# Designing a minibinder against a putative snRNP Sm-like protein

The binder covered a largely β-strand surface of the target, a putative snRNP Sm-like protein from the DPANN group, where hydrophobic patches lay among charged side chains. In the starting design, a 73-residue minibinder, the first helix rested across this surface and the first strand paired with an exposed target strand.

Target sequence: MNDMNISRPFDLLNNAIGKPVLLKLKGNKQFRGKLQAFDQHMNVVLEEVDELEDGKKIETIGKALIRGDTIIYIAP

Starting binder: QEILEKDLESLLKLAEEMLEEIAEEGSNEPIIFVFNAKRENTEYEIRQMLAFVFSFLKEKKIKPPIKIIIILN

Predicted structure:
């Protein structure tokens, strides 16, 4: 039985700070990078970022600020 | 209206922290800002963000390439 208390997005995001994550955005856009920061609206800053489209790397990016309402999910 | 202003304020605070790190690192790698086309206030938020960002970059005398992505749906 899974007894983990992962009940809030902030707890999951706090555990992921400094680690690689994959962000799936609306419009079939993805970003893969190190989670650097987030706020109460789930706006996210990534660093060392790869911009992906259809799973294919398009560009390497230093940092990205992503508005939370564009994010479908975040995968550690 | 008050909620909208707090949304933008929080977004600008994150942007400021991100830009300060870029200036400290001396990086010229591209930076990307991603917004949602479906929000009514997106144009206003973009204008405010760009005004802030270009003012910051001018003051710090750094010129990373900037890309704006607007998610249509």
């Amino acid at each position: 039985m899974n007894d983990m208390n992962i009940s809030r997005p902030f707890d999951l995001l706090n555990n992921a700070i400094g680690k690689p994550v994959l962000l799936k955005l609306k419009g079939n856009k993805q970003f893969r990078g190190k989670l650097q920061a987030f706020d109460q609206h789930m706006n996210v800053v990534l660093e060392e970022v790869d911009e992906l489209e259809d799973g294919k790397k398009i560009e390497t990016i230093g940092k990205a600020l992503i508005r939370g309402d564009t994010i479908i999910y975040i995968a550690p | 209206q008050e909620i909208l202003e707090k949304d933008l304020e929080s977004l600008l605070k994150l942007a400021e922290e991100m830009l300060e790190e870029i200036a400290e690192e001396g990086s010229n790698e591209p930076i990307i800002f991603v917004f949602n086309a479906k929000r009514e206030n997106t144009e206003y938020e973009i204008r405010q963000m760009l005004a802030f960002v270009f003012s910051f970059l001018k003051e710090k005398k750094i010129k990373p390439p900037i890309k704006i992505i607007i998610i249509l749906n």

All structures and binding outcomes here were predicted by computer, and none was measured. Each round mutated the parent, meaning the best design up to that point.

## Round 1

The variant with lysine in place of binder Glu25 and alanine in place of Pro30 had lower predicted affinity. Lys25, on the first helix, gave up a salt bridge to target Lys63 and only grazed target Glu47. Ala30, in the loop before the first strand, added contact with target Ile61 and a backbone hydrogen bond to Lys63, but salt bridges to target Asp69 and Glu51 disappeared elsewhere. Either mutation could have been responsible.

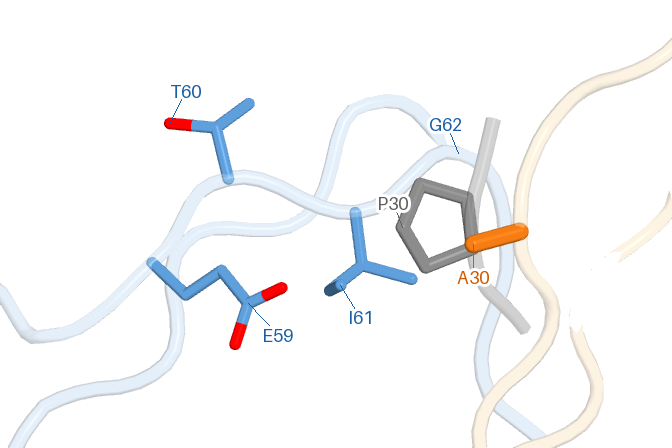
Alanine in place of binder Pro30 near target Ile61 and Gly62, with the old side chain gray, the new one orange and target residues blue. Only one of the repeated predictions is pictured each time, with dashes for its possible hydrogen bonds; the text counts only contacts that most of the models share.

## Round 2

With glutamine in place of binder Glu25 and valine in place of Ile31, predicted affinity held about steady. Neutral Gln25 lost both the attraction to target Lys63 and the unfavorable pairing with target Glu47, which may have cancelled out. Position 31, on the first strand, hardly reached the target with either side chain.

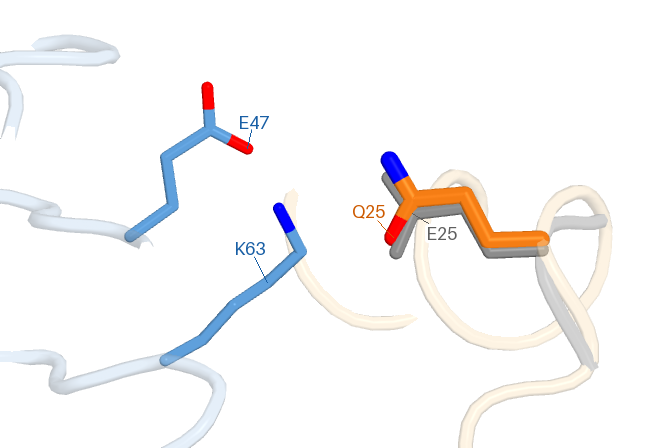
Glutamine in place of binder Glu25, beside target Glu47 and Lys63.

## Round 3

With glutamine in place of binder Ile31 and lysine in place of Ile69, modelled recognition roughly equalled the parent's. Gln31 hydrogen-bonded to the backbone of target Lys63. On the second strand, Lys69 turned a marginal contact into salt bridges with target Glu51 and Glu59. Binder Lys67 lost its own bridge to Glu51, so the new lysine may partly have taken over an existing job.

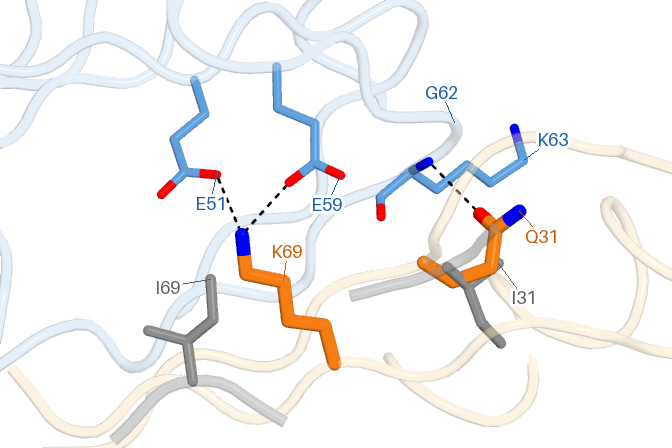
Lysine in place of binder Ile69 and glutamine in place of Ile31, with the old binder overlaid on the new pose, near target Glu51, Glu59 and Lys63.

## Round 4

Valine in place of binder Ile32 and leucine in place of Glu45 were together about neutral for predicted affinity. Val32 preserved the strand pairing and the contacts with target Ile61 and Ala64. Leu45, on the second helix, gave up a salt bridge to target Arg67, but binder Leu11 and Phe35 now leaned against that arginine, perhaps compensating.

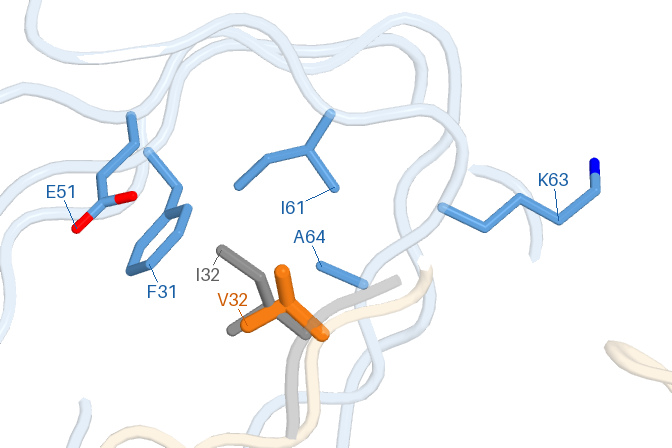
Valine in place of binder Ile32, among target Phe31, Ile61 and Ala64.

## Round 5

Tyrosine in place of binder Asn36 and asparagine in place of Lys67 made the design bind far worse in the prediction, with no reliable placement on the target. In the parent, Asn36 on the first strand hydrogen-bonded to the side chain and backbone of target Asp69, while Lys67 paired with target Glu51 and Glu59. A bulky ring and a lost charge could each have disrupted these polar contacts.

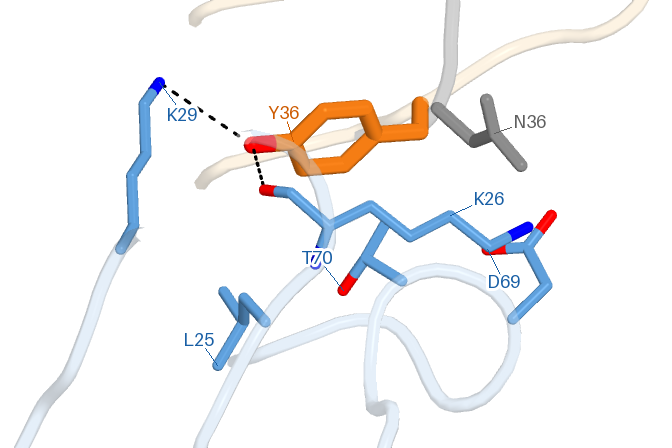
Tyrosine in place of binder Asn36, near target Lys26, Asp69 and Thr70.

## Round 6

For isoleucine in place of binder Pro30 and leucine in place of Ile32, computed binding was lower. Both kept the backbone pairing, and Ile30 reached target Ile61 while Leu32 reached target Phe31. However, binder Glu29 left target Gly62, and the salt bridges to target Asp69 and Glu51 were lost, as in round 1. Both rounds removed the proline, hinting that its rigidity helped position the strand.

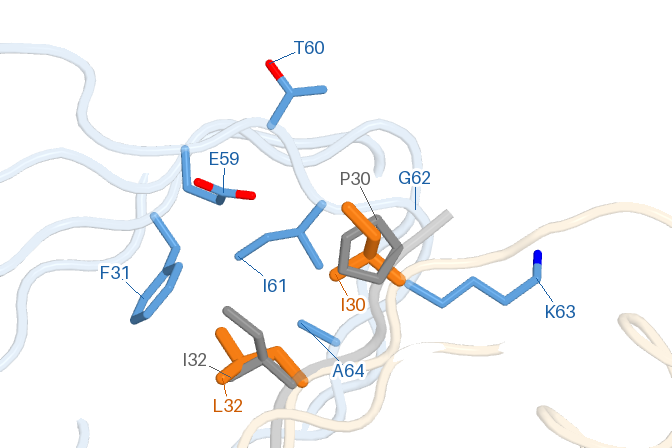
Isoleucine in place of binder Pro30 and leucine in place of Ile32, near target Phe31, Ile61 and Ala64.

## Round 7

Phenylalanine in place of binder Glu25 and glutamate in place of Pro30 proved a strongly affinity-reducing combination in the model. No trustworthy complex emerged, so new contacts could not be read. The pair removed the charge that met target Lys63 and the loop's rigid ring, and may also have brought an acid too near target Glu59.

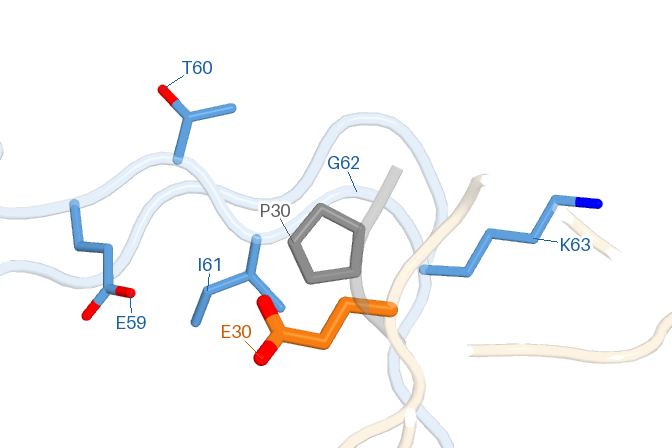
Glutamate in place of binder Pro30, near target Glu59, Gly62 and Lys63.

## Round 8

With lysine in place of binder Glu9 and glycine in place of Glu29, predicted affinity fell. Position 9, on the first helix, made no lasting target contact in either form. Glu29 had rested against target Gly62, and glycine lost that contact. It may also have loosened the loop, although the charge reversal at position 9 could have contributed.

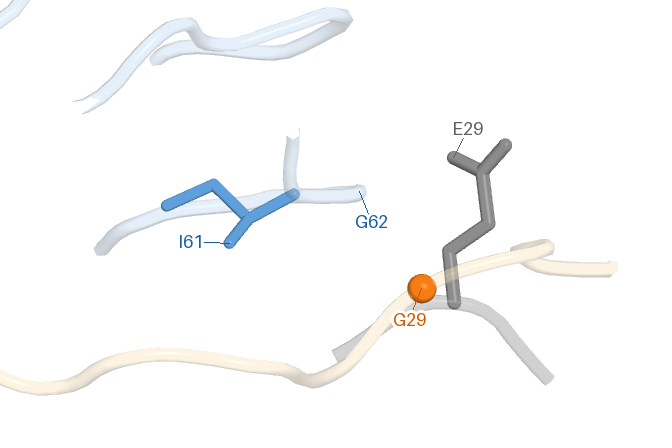
Glycine in place of binder Glu29, beside target Ile61 and Gly62.

## Round 9

With methionine in place of binder Pro30 and tyrosine in place of Phe33, modelled recognition was far poorer than the parent's. Met30 added contact with target Glu59 and a backbone bond to Lys63, and Tyr33 stayed against target Leu65. These contacts did not explain the drop. Losing the proline or burying a hydroxyl were possible causes.

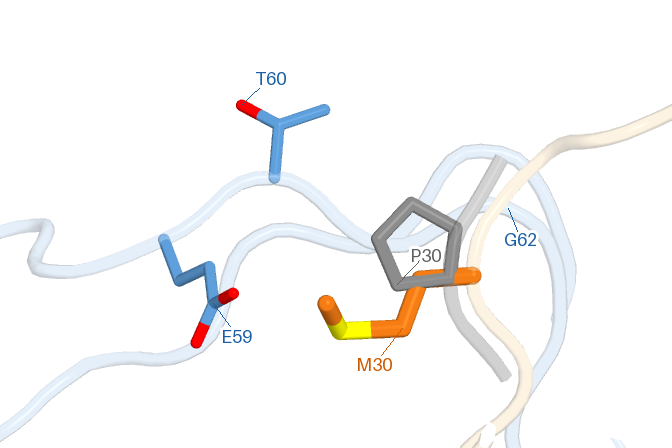
Methionine in place of binder Pro30, near target Glu59, Thr60 and Gly62.

## Round 10

Isoleucine in place of binder Met18 and serine in place of Asn36 sharply reduced predicted affinity. On the first helix, branched Ile18 still met target Val45 and Lys63 but missed Leu65. Ser36, apparently too short, lost the hydrogen bonds to target Asp69, and binder Glu25 also parted from Lys63. Both mutated sites lost contacts, so neither could be singled out.

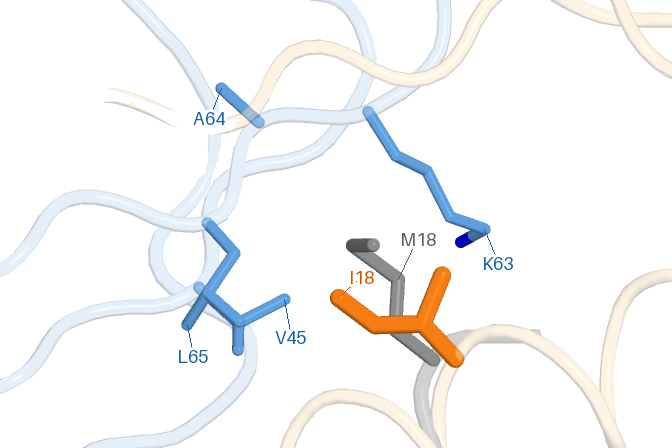
Isoleucine in place of binder Met18, near target Val45, Lys63 and Leu65.

## Round 11

Lysine in place of binder Glu21 and methionine in place of Ile69 made the design bind better in the prediction, and both were carried forward. Glu21, on the first helix, had bonded to target Gln36 and Lys63 but sat close to the like charge of target Glu47. Lys21 formed a salt bridge with Glu47 and lay along Lys63. Met69 settled against target Phe31, which isoleucine had only brushed.

Binder Leu14 also gained contact with target Ala37, while binder Arg39 lost its bridge to target Asp69. Better charge matching and fuller hydrophobic packing were both plausible sources of the gain.

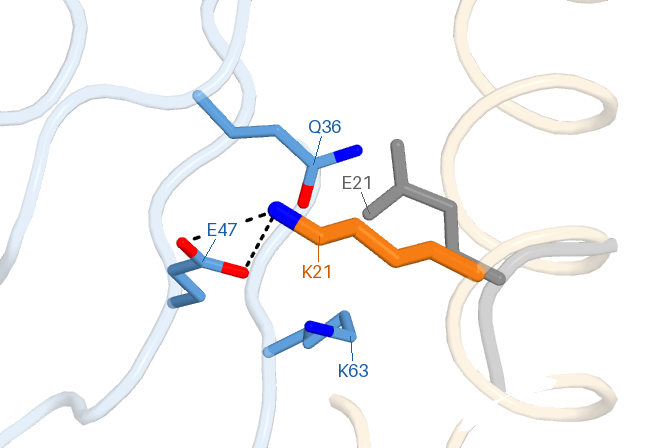
Lysine in place of binder Glu21, among target Gln36, Glu47 and Lys63.

## Round 12

For phenylalanine in place of binder Tyr44 and lysine in place of Leu57, computed binding was about steady. Both sites lay on the second helix and had no persistent target contact before or after, which probably explained the tolerance.

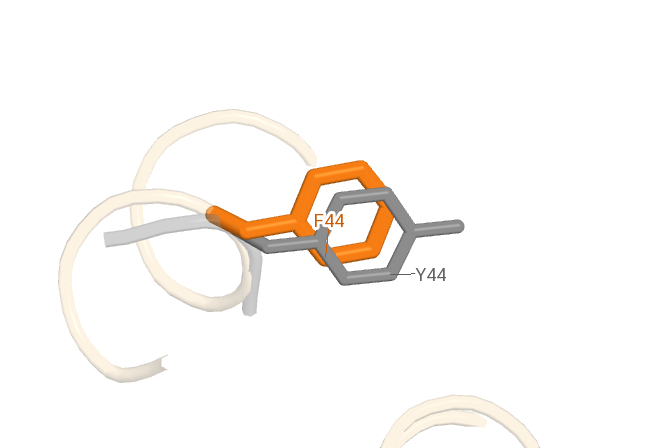
Phenylalanine in place of binder Tyr44, with no target residue close enough to be drawn.

## Round 13

Leucine in place of binder Ile32 and lysine in place of Leu72 formed an affinity-enhancing pair in the model, and this variant became the parent. Leu32 met target Phe31, Ile61 and Ala64, as isoleucine did in the round 11 design, and kept the backbone pairing. Lys72, near the C-terminus, stayed clear of the target like the leucine before it.

The salt bridge from binder Arg39 to target Asp69 returned, but contacts at the mutated sites did not explain the gain. Leu32 had also appeared in round 6, suggesting that the loss there came from replacing Pro30 or from the different background.

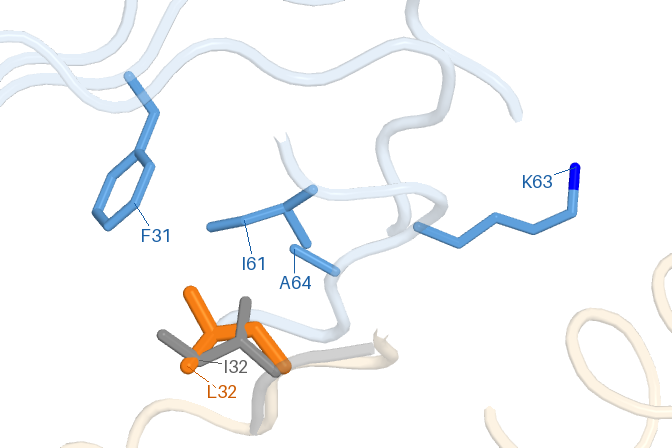
Leucine in place of binder Ile32, among target Phe31, Ile61 and Ala64.

## Round 14

With proline in place of binder Ile22 and glutamine in place of Pro30, predicted affinity fell steeply. Pro22 lost the contact with target Lys63, and Gln30 shifted a backbone bond from target Gly62 to Ile61. Along the first helix, binder Ser10 left target Asp39 and Leu14 left target Leu65, while other contacts formed. Proline, lacking a backbone NH, may have distorted this helix, though the loop change could also have mattered.

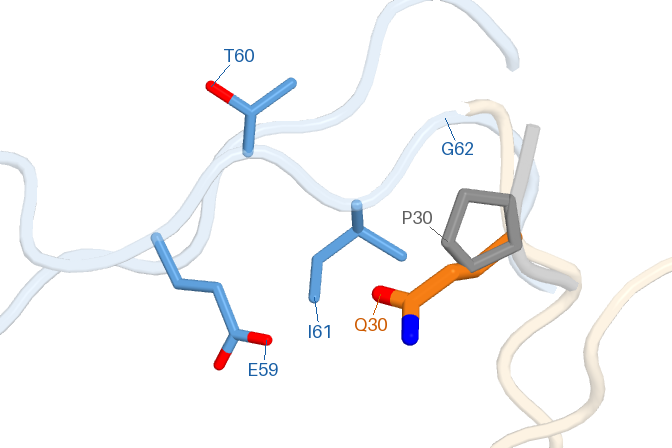
Glutamine in place of binder Pro30, near target Ile61 and Gly62.

## Round 15

With methionine in place of binder Leu11 and valine in place of Ile22, modelled recognition about matched the parent's. Met11 kept target Asn43 and Leu65 and extended to Arg67, while Val22 still touched target Lys63. Binder Asn36 lost its bond to the backbone of target Asp69. Both helix sites seemed to accept similar hydrophobic side chains.

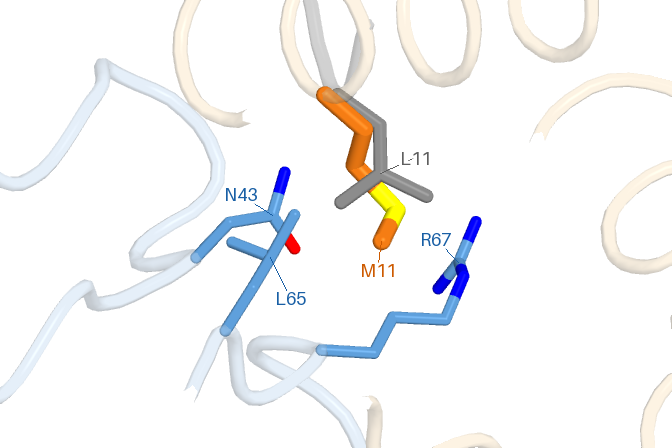
Methionine in place of binder Leu11, beside target Asn43, Leu65 and Arg67.

## Round 16

Phenylalanine in place of binder Leu14 and methionine in place of Phe35 greatly reduced predicted affinity. Phe14 kept all of leucine's partners and added target Val44, but binder Ser10 lost target Asp39, and Leu11 lost target Asn43 and Leu65. The larger ring may have propped the helix away. Position 35, on the first strand, only skimmed the target either way, though it could have affected the binder's fold.

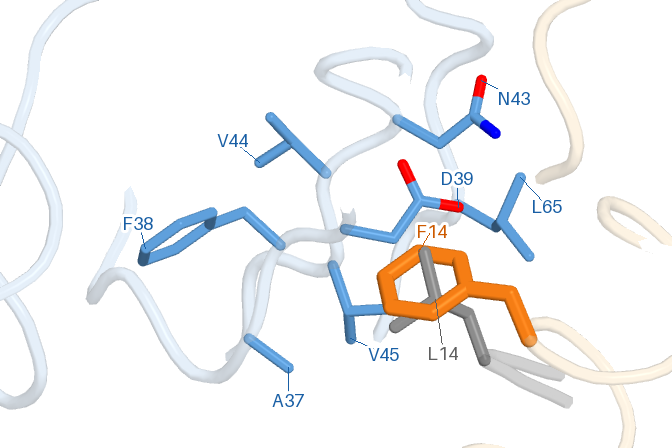
Phenylalanine in place of binder Leu14, among target Phe38, Asn43, Val45 and Leu65.

## Round 17

Tryptophan in place of binder Glu25 and glutamine in place of Ile71 made the design bind far worse in the prediction. Trp25 lost the salt bridge to target Lys63, and binder Lys21 lost its bridge to target Glu47. On the second strand, Gln71 gained target Leu25 and a hydrogen bond to the Lys26 backbone, but no longer packed against target Lys26 and Lys29. Since glutamine had been tolerated at position 25, tryptophan's bulk or the loss of Ile71 seemed likelier causes than charge alone.

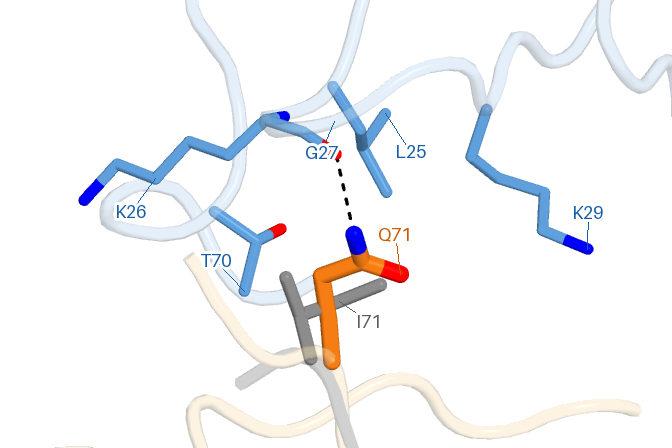
Glutamine in place of binder Ile71, near target Leu25, Lys26 and Lys29.

## The final design

The best design overall came from round 13 and carried Lys21, Leu32, Met69 and Lys72. It was predicted to bind far better than the starting design, with a confidently modelled interface.

Final binder: QEILEKDLESLLKLAEEMLEKIAEEGSNEPILFVFNAKRENTEYEIRQMLAFVFSFLKEKKIKPPIKIMIIKN

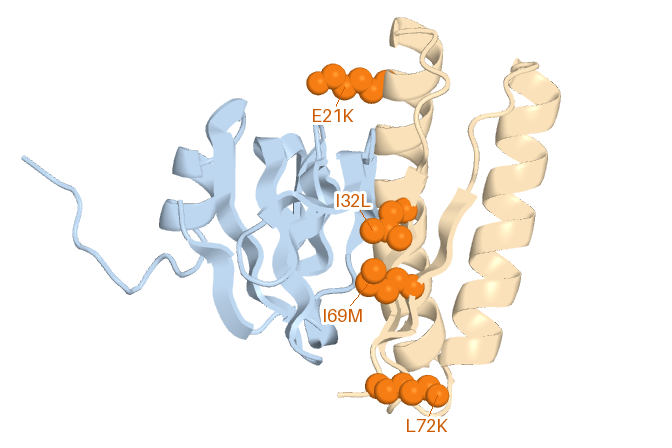
The final complex, with the target pale blue, the binder pale orange and side chains that differ from the start as orange spheres.

## What the target wants from a binder

Mutations always came in pairs, so preferences at single positions were inferences. The predictions favored a strand paired through binder positions 30, 32 and 34 with the target backbone from Gly62 to Arg67. Aliphatic side chains at 32 and 34 and phenylalanine at 33 supplied its packing. On the helix, they favored medium-sized hydrophobic residues at 11, 14, 18 and 22, over the patch around target Val45 and Leu65 and the stem of Lys63.

Around this core, the best design placed binder Ser10 at target Asp39, Lys21 at target Glu47, and Asn36 and Arg39 at target Asp69. Binder Met69 covered target Phe31, and Ile71 lay against target Lys26 and Lys29.

The predictions disfavored every variant that replaced binder Pro30 or Asn36, as well as those with aromatics at 14 or 25, proline at 22 or glycine at 29. Added contacts brought no predicted benefit when established ones were lost nearby.